Designing a minibinder against a GlcG/HbpS family protein

The target is a GlcG/HbpS family heme-binding protein from Pseudomonadota.

Target sequence: MTGNQSLLTERSIDAQTATRLIEVAEDGAREIGARVSIAVVDHGGHLVAFRRMDGAYPGSIEASIGKARSCAGFRTPLAQFGKMAEHQSWLGNLPGLIPLGGAVPLWTGEPNESDFVGAVSVSGHTEDTEQQLAERAAQAFRV

Starting binder: SEEEERRRIAREVRKRLRERLEKKGVNEDNIETYIGALALMERVQVEQGEPIEAYIEVARLMLSHILSDEEFDEAMADI

Predicted complex (target, then binder):
Amino acid sequence: MTGNQSLLTERSIDAQTATRLIEVAEDGAREIGARVSIAVVDHGGHLVAFRRMDGAYPGSIEASIGKARSCAGFRTPLAQFGKMAEHQSWLGNLPGLIPLGGAVPLWTGEPNESDFVGAVSVSGHTEDTEQQLAERAAQAFRV
Amino acid sequence: SEEEERRRIAREVRKRLRERLEKKGVNEDNIETYIGALALMERVQVEQGEPIEAYIEVARLMLSHILSDEEFDEAMADI
């Protein structure tokens, strides 16, 4: 046996890098006076790092964690589903999908041609701002 | 029936998109995630009575970070 037959190997973002992405999103939020919660999950959608800025609404905590997990499950920026859900309400019945923008997948290189390693999300502001802050954090991710 | 035809078209859509994603060099694990999500969406969509055009639109938007509109249209030619 080669040692790979019954087991999978997956790569995920580490805690130090996840914390750096959170700082990038937090800096972006401060620039516009926003108070948000920021979550980073691993390849399996499990929480790696989280920060609630002082003043972020408590509801933003679970929203950010849930959106990061949802984004990881579909490996698709949630803004795409948020736009669809405005006209296709059946998306709200999809198990595991939170069809609200504010989360993006993390790639080791070019999206989809490289490894998927996690997701980053932002909650606590308008949907467009949350998505832009998540995108800003993801753009700072380098392997 | 109309339902059978919608399911046939949805399967053809997924088959063509799988082939296009493979050609573009998308990792197999990611391909399985996207195709699996589209299959799940078809089952929910059929239960809600939505037209097949809504399914194709969902597929286009879901994959828009990977495939341009032109690439998607090429994959869907003659559907």
């Amino acid at each position: 046996m080669t040692g790979n037959q019954s087991l999978l190997t997956e790569r995920s973002i580490d805690a130090q890098t996840a914390t750096r992405l959170i700082e990038v999103a937090e800096d972006g939020a401060r620039e516009i006076g926003a108070r948000v919660s920021i979550a980073v999950v691993d390849h399996g959608g499990h929480l790696v790092a989280f920060r609630r800025m002082d003043g972020a609404y408590p509801g933003s905590i679970e929203a950010s964690i849930g959106k990061a997990r949802s984004c990881a499950g579909f490996r698709t920026p949630l803004a795409q589903f948020g736009k669809m859900a405005e006209h296709q309400s059946w998306l709200g019945n999809l198990p595991g999908l939170i069809p609200l923008g504010g989360a993006v997948p993390l790639w080791t290189g070019e999206p989809n041609e490289s490894d998927f390693v996690g997701a980053v999300s932002v909650s606590g502001h308008t949907e467009d701002t949350e998505q832009q802050l998540a995108e800003r954090a993801a753009q700072a991710f380098r392997v | 029936s109309e339902e059978e035809e919608r399911r046939r078209i949805a399967r053809e859509v997924r088959k063509r998109l799988r082939e296009r994603l493979e050609k573009k060099g998308v990792n197999e694990d990611n391909i399985e995630t996207y195709i699996g999500a589209l299959a799940l969406m078809e089952r929910v969509q059929v239960e809600q009575g939505e037209p097949i055009e809504a399914y194709i639109e969902v597929a286009r938007l879901m994959l828009s970070h990977i495939l341009s509109d032109e690439e998607f249209d090429e994959a869907m030619a003659d559907i």

Every verdict on binding is a prediction from a modelled interface, so structures and outcomes alike are computed, not measured.

What happens if the starting binder, our first reference, takes p.Asp29Ser, p.Asn30Asp, p.Leu40Ile and p.Ile66Lys together? In its second helix, Asp29 forms a salt bridge with target Arg75, Asn30 hydrogen-bonds to that arginine and touches target Trp107, and Leu40 rests on target Leu94 and Pro95. Binder Ile66, in a loop, meets target Asn112.

Result: Predicted affinity decreases, and the reference stays. The variant cannot be placed reliably on the target. Losing the salt bridge may contribute, but no single swap can be blamed.

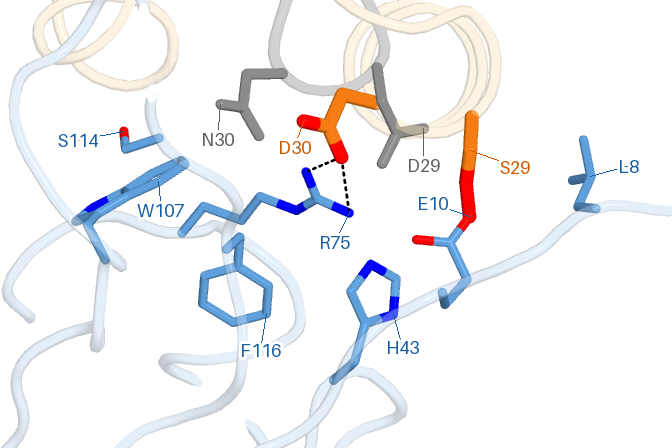
Binder swaps p.Asp29Ser and p.Asn30Asp near target His43, Arg75 and Trp107, with old side chains in gray, new ones in orange and target residues in blue. Dashes in these pictures mark polar contacts in a single prediction; the discussion ignores those that don't recur across predictions.

What does p.Gln45Ala do? Binder Gln45, in the second helix, only grazes target Trp90.

Result: The swap is expected to help, and it joins the reference. Ala45 sits against the tryptophan, while target Asn93 gains a contact with binder Val44 and a hydrogen bond with binder Gln48. A small side chain probably lets the helix settle closer.

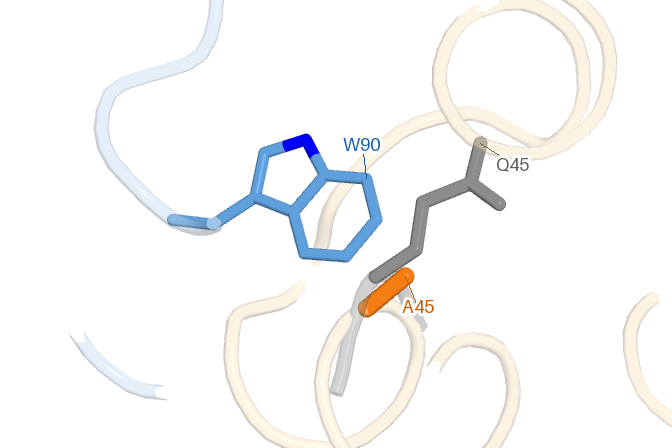
Binder swap p.Gln45Ala beside target Trp90.

How does p.Ala37Asp fare? Binder Ala37, on the same helix, lies against target Phe74.

Result: The predicted effect is strongly negative, so alanine stays. Asp37 still meets the ring, which suggests a charge being taken out of water with no partner to compensate.

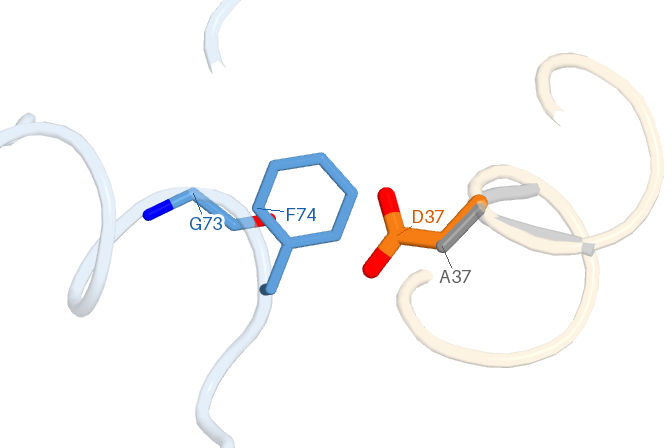
Binder swap p.Ala37Asp with target Gly73 and Phe74.

What about p.Ala45Tyr? In the reference, the methyl group of binder Ala45 touches target Trp90.

Result: This design is expected to be a far weaker binder and is set aside. No dependable bound arrangement emerges. Since alanine also outdoes glutamine, the likely explanation is that there is little room here.

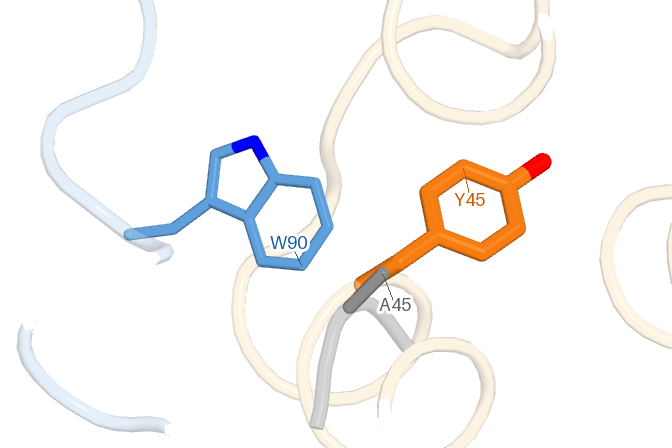
Binder swap p.Ala45Tyr beside target Trp90.

What follows from p.Leu40Glu? Binder Leu40 makes nonpolar contact with Leu94 and Pro95 in a target loop.

Result: The swap is predicted to be harmless but brings no gain, and the reference keeps leucine. Glu40 holds on to target Leu94 and lets go of Pro95. Perhaps its carbon stem supplies the contact while its charge stays in water.

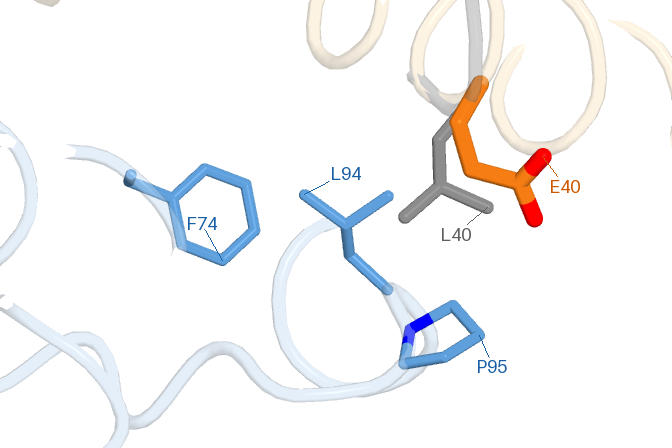
Binder swap p.Leu40Glu with target Phe74, Leu94 and Pro95.

And p.Leu40His? This step replaces the same binder leucine, next to target Leu94 and Pro95, with a polar ring.

Result: It is expected to hurt, and leucine again remains. His40 touches both residues and hydrogen-bonds to the proline's backbone. Elsewhere, binder Asp29 gains a hydrogen bond to target His43, and binder Val44 parts from target Asn93. The contacts do not clearly explain the outcome, but added hydrogen bonds evidently guarantee nothing.

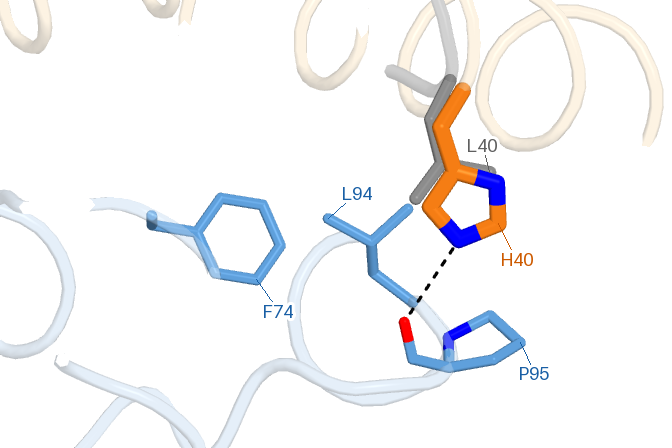
Binder swap p.Leu40His with target Phe74, Leu94 and Pro95.

What comes of p.Leu61Met? Binder Leu61, in the third helix, leans on target Met84.

Result: Predicted affinity increases, and the swap is carried forward. Met61 reaches target Gln80 and Phe81 as well as Met84, plausibly because a flexible, unbranched chain follows this surface better. Binder Asn27 and Asp29 gain hydrogen bonds to target Asp115 and His43 respectively, while binder Asn30 and Tyr34 lose theirs to target Asn112.

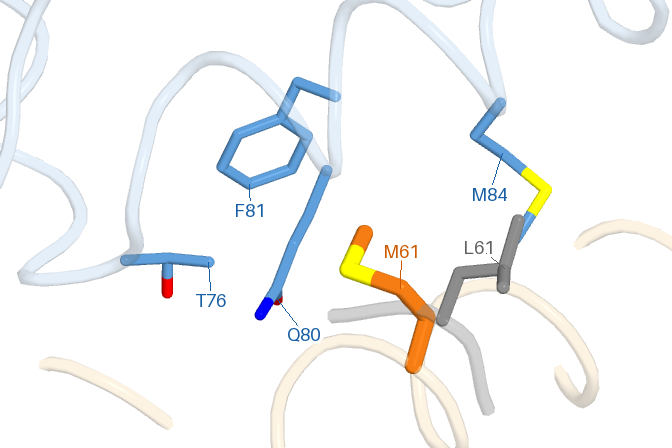
Binder swap p.Leu61Met among target Thr76, Gln80, Phe81 and Met84.

One residue along, what does p.Met62Phe do? Binder Met62 contacts target Phe81.

Result: The predicted effect is positive, giving a new reference. Phe62 lies against target Thr76, Phe81 and Met84, and its backbone hydrogen-bonds to target Gln80. The broad ring seems to fill this patch more fully. Binder Asn30 and Tyr34 regain their bonds to target Asn112, though a few contacts go, including that of binder Met41 with target Phe74.

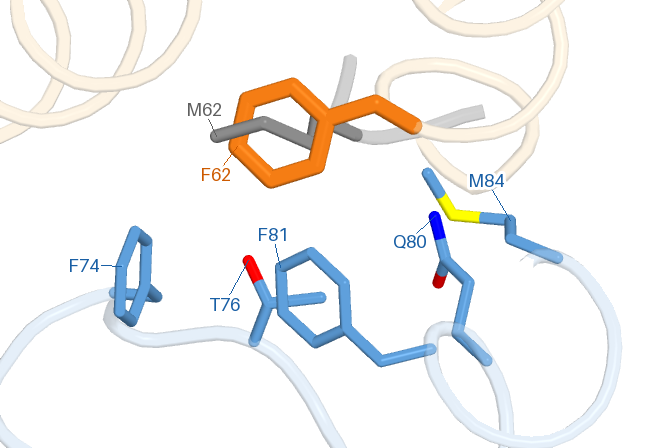
Binder swap p.Met62Phe among target Thr76, Gln80, Phe81 and Met84.

How does p.Asn27Lys turn out? Asn27, in a binder loop, shares a backbone-to-backbone hydrogen bond with target Asn112, touches target Glu113 and hydrogen-bonds to target Asp115.

Result: Predicted affinity is about the same, and the reference is unchanged. Lys27 keeps the backbone bond, touches target Glu113 and Ser114, and forms a salt bridge with Asp115. That bridge may be worth little more than the hydrogen bond it replaces.

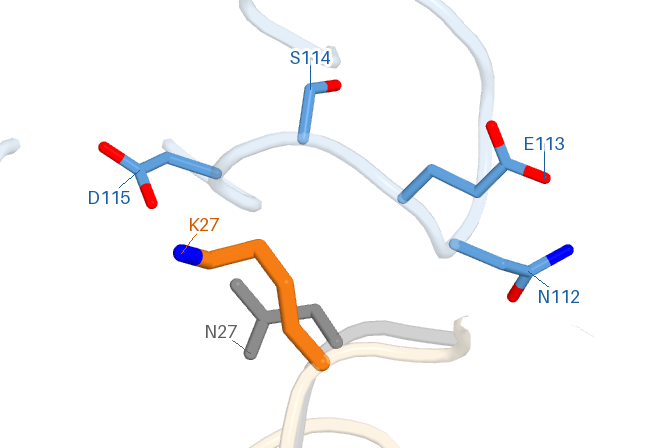
Binder swap p.Asn27Lys along target Asn112, Glu113, Ser114 and Asp115.

What would you expect of p.Tyr34Leu? Binder Tyr34, in the second helix, rests against target Arg75 and Asn112, hydrogen-bonding to the arginine's backbone and to the asparagine.

Result: The swap is predicted to be harmful and is dropped. Leu34 merely brushes target Phe74, Thr76 and Asn112, and binder Asn27 loses its bond to target Asp115. Leucine lacks tyrosine's reach and hydroxyl, and either could matter.

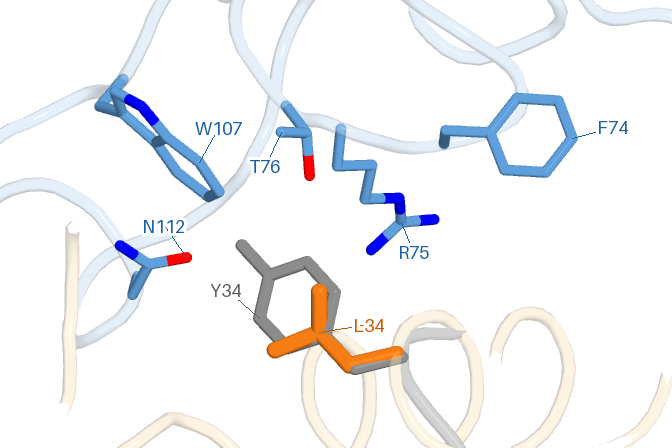
Binder swap p.Tyr34Leu with target Phe74, Arg75, Thr76 and Asn112.

What if one step combines p.Asn27Lys, p.Thr33Val, p.Ala54Asn and p.His65Asn? Binder Asn27 engages target Asn112, Glu113 and Asp115. In the second helix, binder Thr33 touches target Phe74 and Arg75, hydrogen-bonding to the latter. In the third, binder Ala54 skims target Gln88 and Trp90, and in the following loop binder His65 touches and hydrogen-bonds to target Gln80.

Result: The combination is expected to be a stronger binder, and all four swaps enter the reference. Lys27 makes its salt bridge, Val33 keeps threonine's packing without the hydrogen bond, Asn54 settles against target Gln88, and Asn65 retains the bond to target Gln80. The lysine was neutral alone, which hints that the others contribute, but the credit cannot be divided.

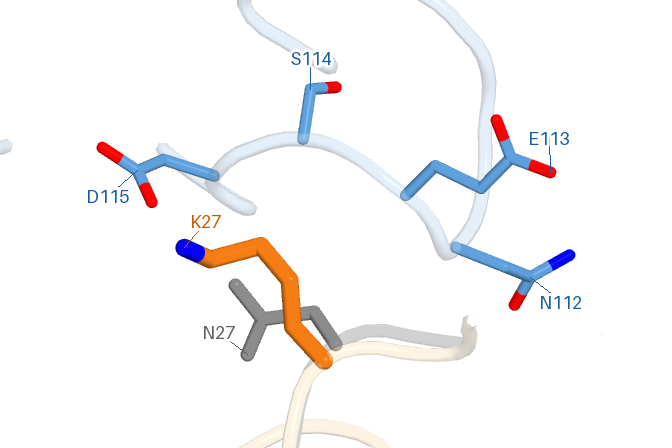
Binder swap p.Asn27Lys with target Asn112, Glu113, Ser114 and Asp115.

Where does p.Phe62Ile lead? The ring of binder Phe62 spans target Thr76, Phe81 and Met84.

Result: Predicted affinity decreases, so phenylalanine stays. Ile62 reaches only Phe81, and the backbone bond to target Gln80 disappears, amid mixed gains and losses elsewhere. Like methionine, isoleucine appears to cover too little of this patch.

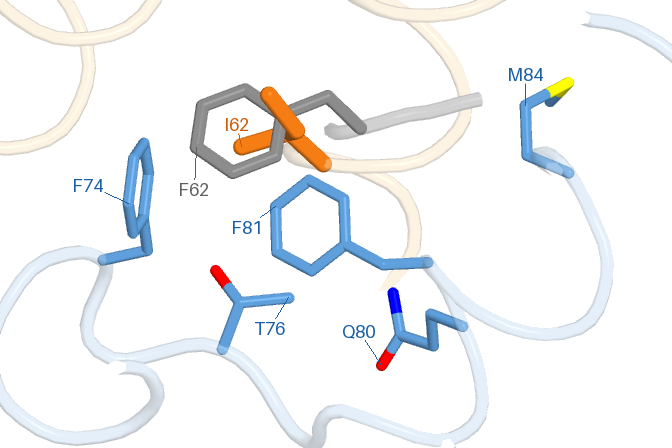
Binder swap p.Phe62Ile among target Thr76, Gln80, Phe81 and Met84.

What is the effect of p.Gly25Asp? Gly25, in a binder loop, makes only glancing contact with target Asn112 and Glu113.

Result: The predicted effect is neutral, and glycine is kept. Asp25 touches Glu113, bringing two negative charges close, and binder Phe62 loses contact with target Met84. Water may soften the repulsion.

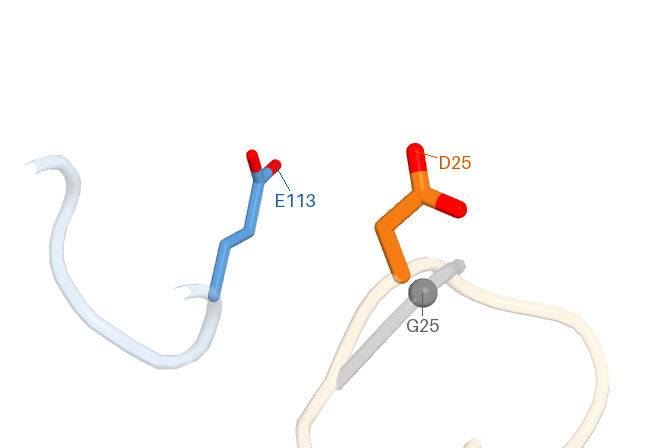
Binder swap p.Gly25Asp beside target Glu113.

How about p.Ile79Val? Ile79, at the binder's C-terminus, has no lasting contact with the target.

Result: Predicted affinity hardly moves, and the reference stands. Val79 finds no steady partner either, which probably explains this. Binder Asn30 loses a hydrogen bond to the backbone of target Ser114 at no evident cost.

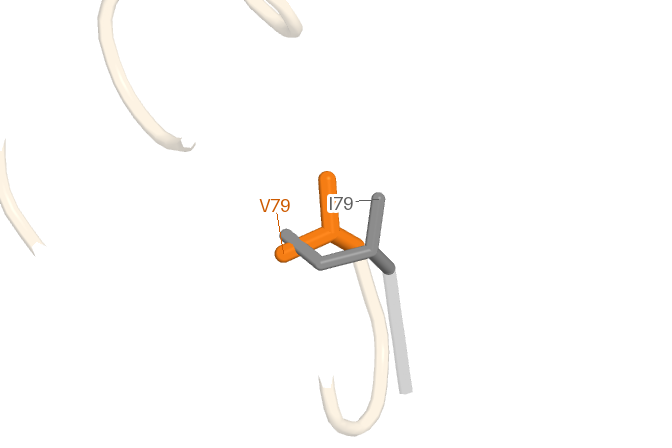
Binder swap p.Ile79Val, with no target residue near enough to draw.

What does p.Gln48His bring? Binder Gln48, in the second helix, touches target Trp90 and Asn93 and hydrogen-bonds to the latter.

Result: It is expected neither to help nor to hurt, and glutamine remains. His48 makes the same contacts, so either polar side chain seems able to do the job.

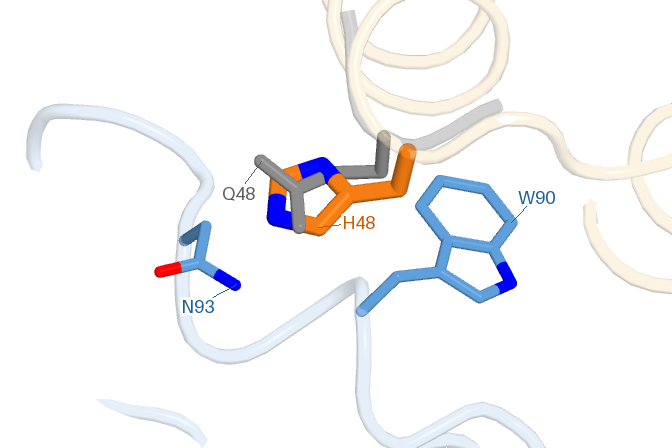
Binder swap p.Gln48His with target Trp90 and Asn93.

What happens with p.Ser1Gly? Ser1, at the binder's N-terminus, has no regular partner on the target.

Result: Binding is predicted to be essentially unchanged, and the swap is not adopted. Gly1 likewise stays out of the interface, presumably the reason.

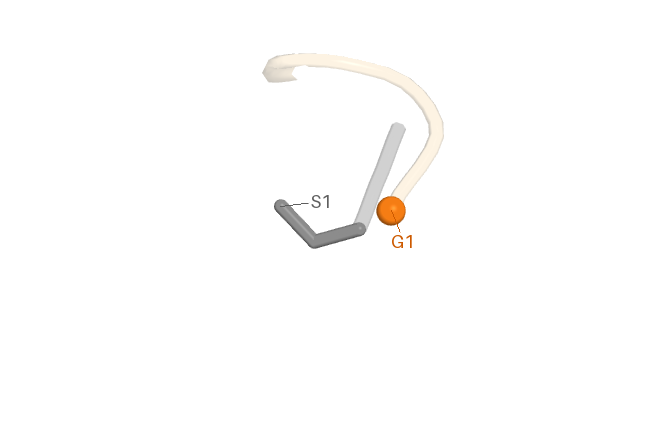
Binder swap p.Ser1Gly, with no target residue within drawing range.

And what of p.Val33Ile? Binder Val33 lies against target Phe74 and Arg75.

Result: The swap is predicted to be harmless, without benefit, and valine stays. Ile33 meets the same residues, so its extra carbon apparently adds little. Binder Asn30 again loses its bond to the backbone of target Ser114.

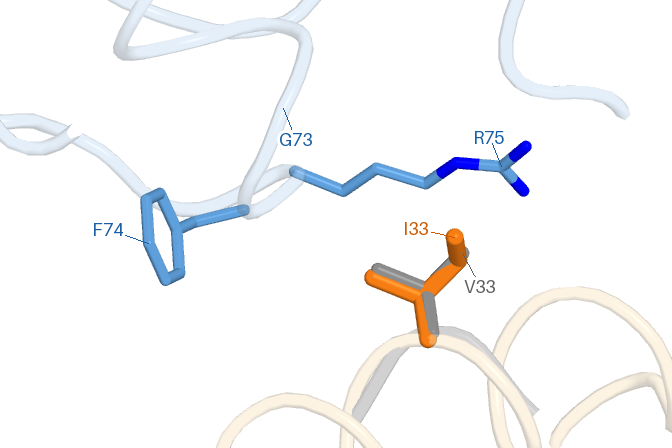
Binder swap p.Val33Ile with target Gly73, Phe74 and Arg75.

The best design carries p.Asn27Lys, p.Thr33Val, p.Gln45Ala, p.Ala54Asn, p.Leu61Met, p.Met62Phe and p.His65Asn. Its interface is modelled with confidence, and it is expected to be a far stronger binder than the starting design.

Final binder: SEEEERRRIAREVRKRLRERLEKKGVKEDNIEVYIGALALMERVAVEQGEPIENYIEVARMFLSNILSDEEFDEAMADI

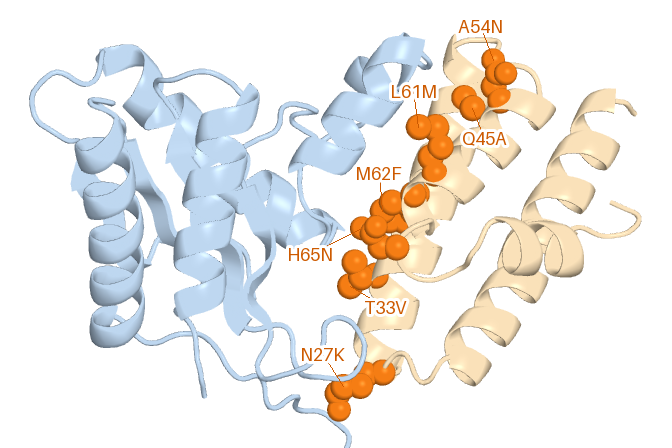
The whole final complex, with the target in pale blue, the binder in pale orange and side chains that differ from the start as orange spheres.

So what does this target want? The predictions favor closely fitted nonpolar side chains around its Phe74, Phe81, Met84 and Trp90. On the binder, that means small alanines at 37 and 45, flexible methionine at 61 and aromatic phenylalanine at 62. Binder Met41, Val44 and Val58 complete this surface, though none was varied.

The favored designs also keep a polar network. Binder Tyr34 links target Arg75 and Asn112, and binder Asp29 and Asn30 hold the same arginine, although those two were changed only within a group. Binder position 27 can offer asparagine or lysine to target Asp115, position 48 can offer glutamine or histidine to target Asn93, and position 33 takes valine or isoleucine.

The predictions argue against aspartate at binder position 37 and bulk at 45 above all, and also against leucine at 34, histidine at 40 and giving up the ring at 62.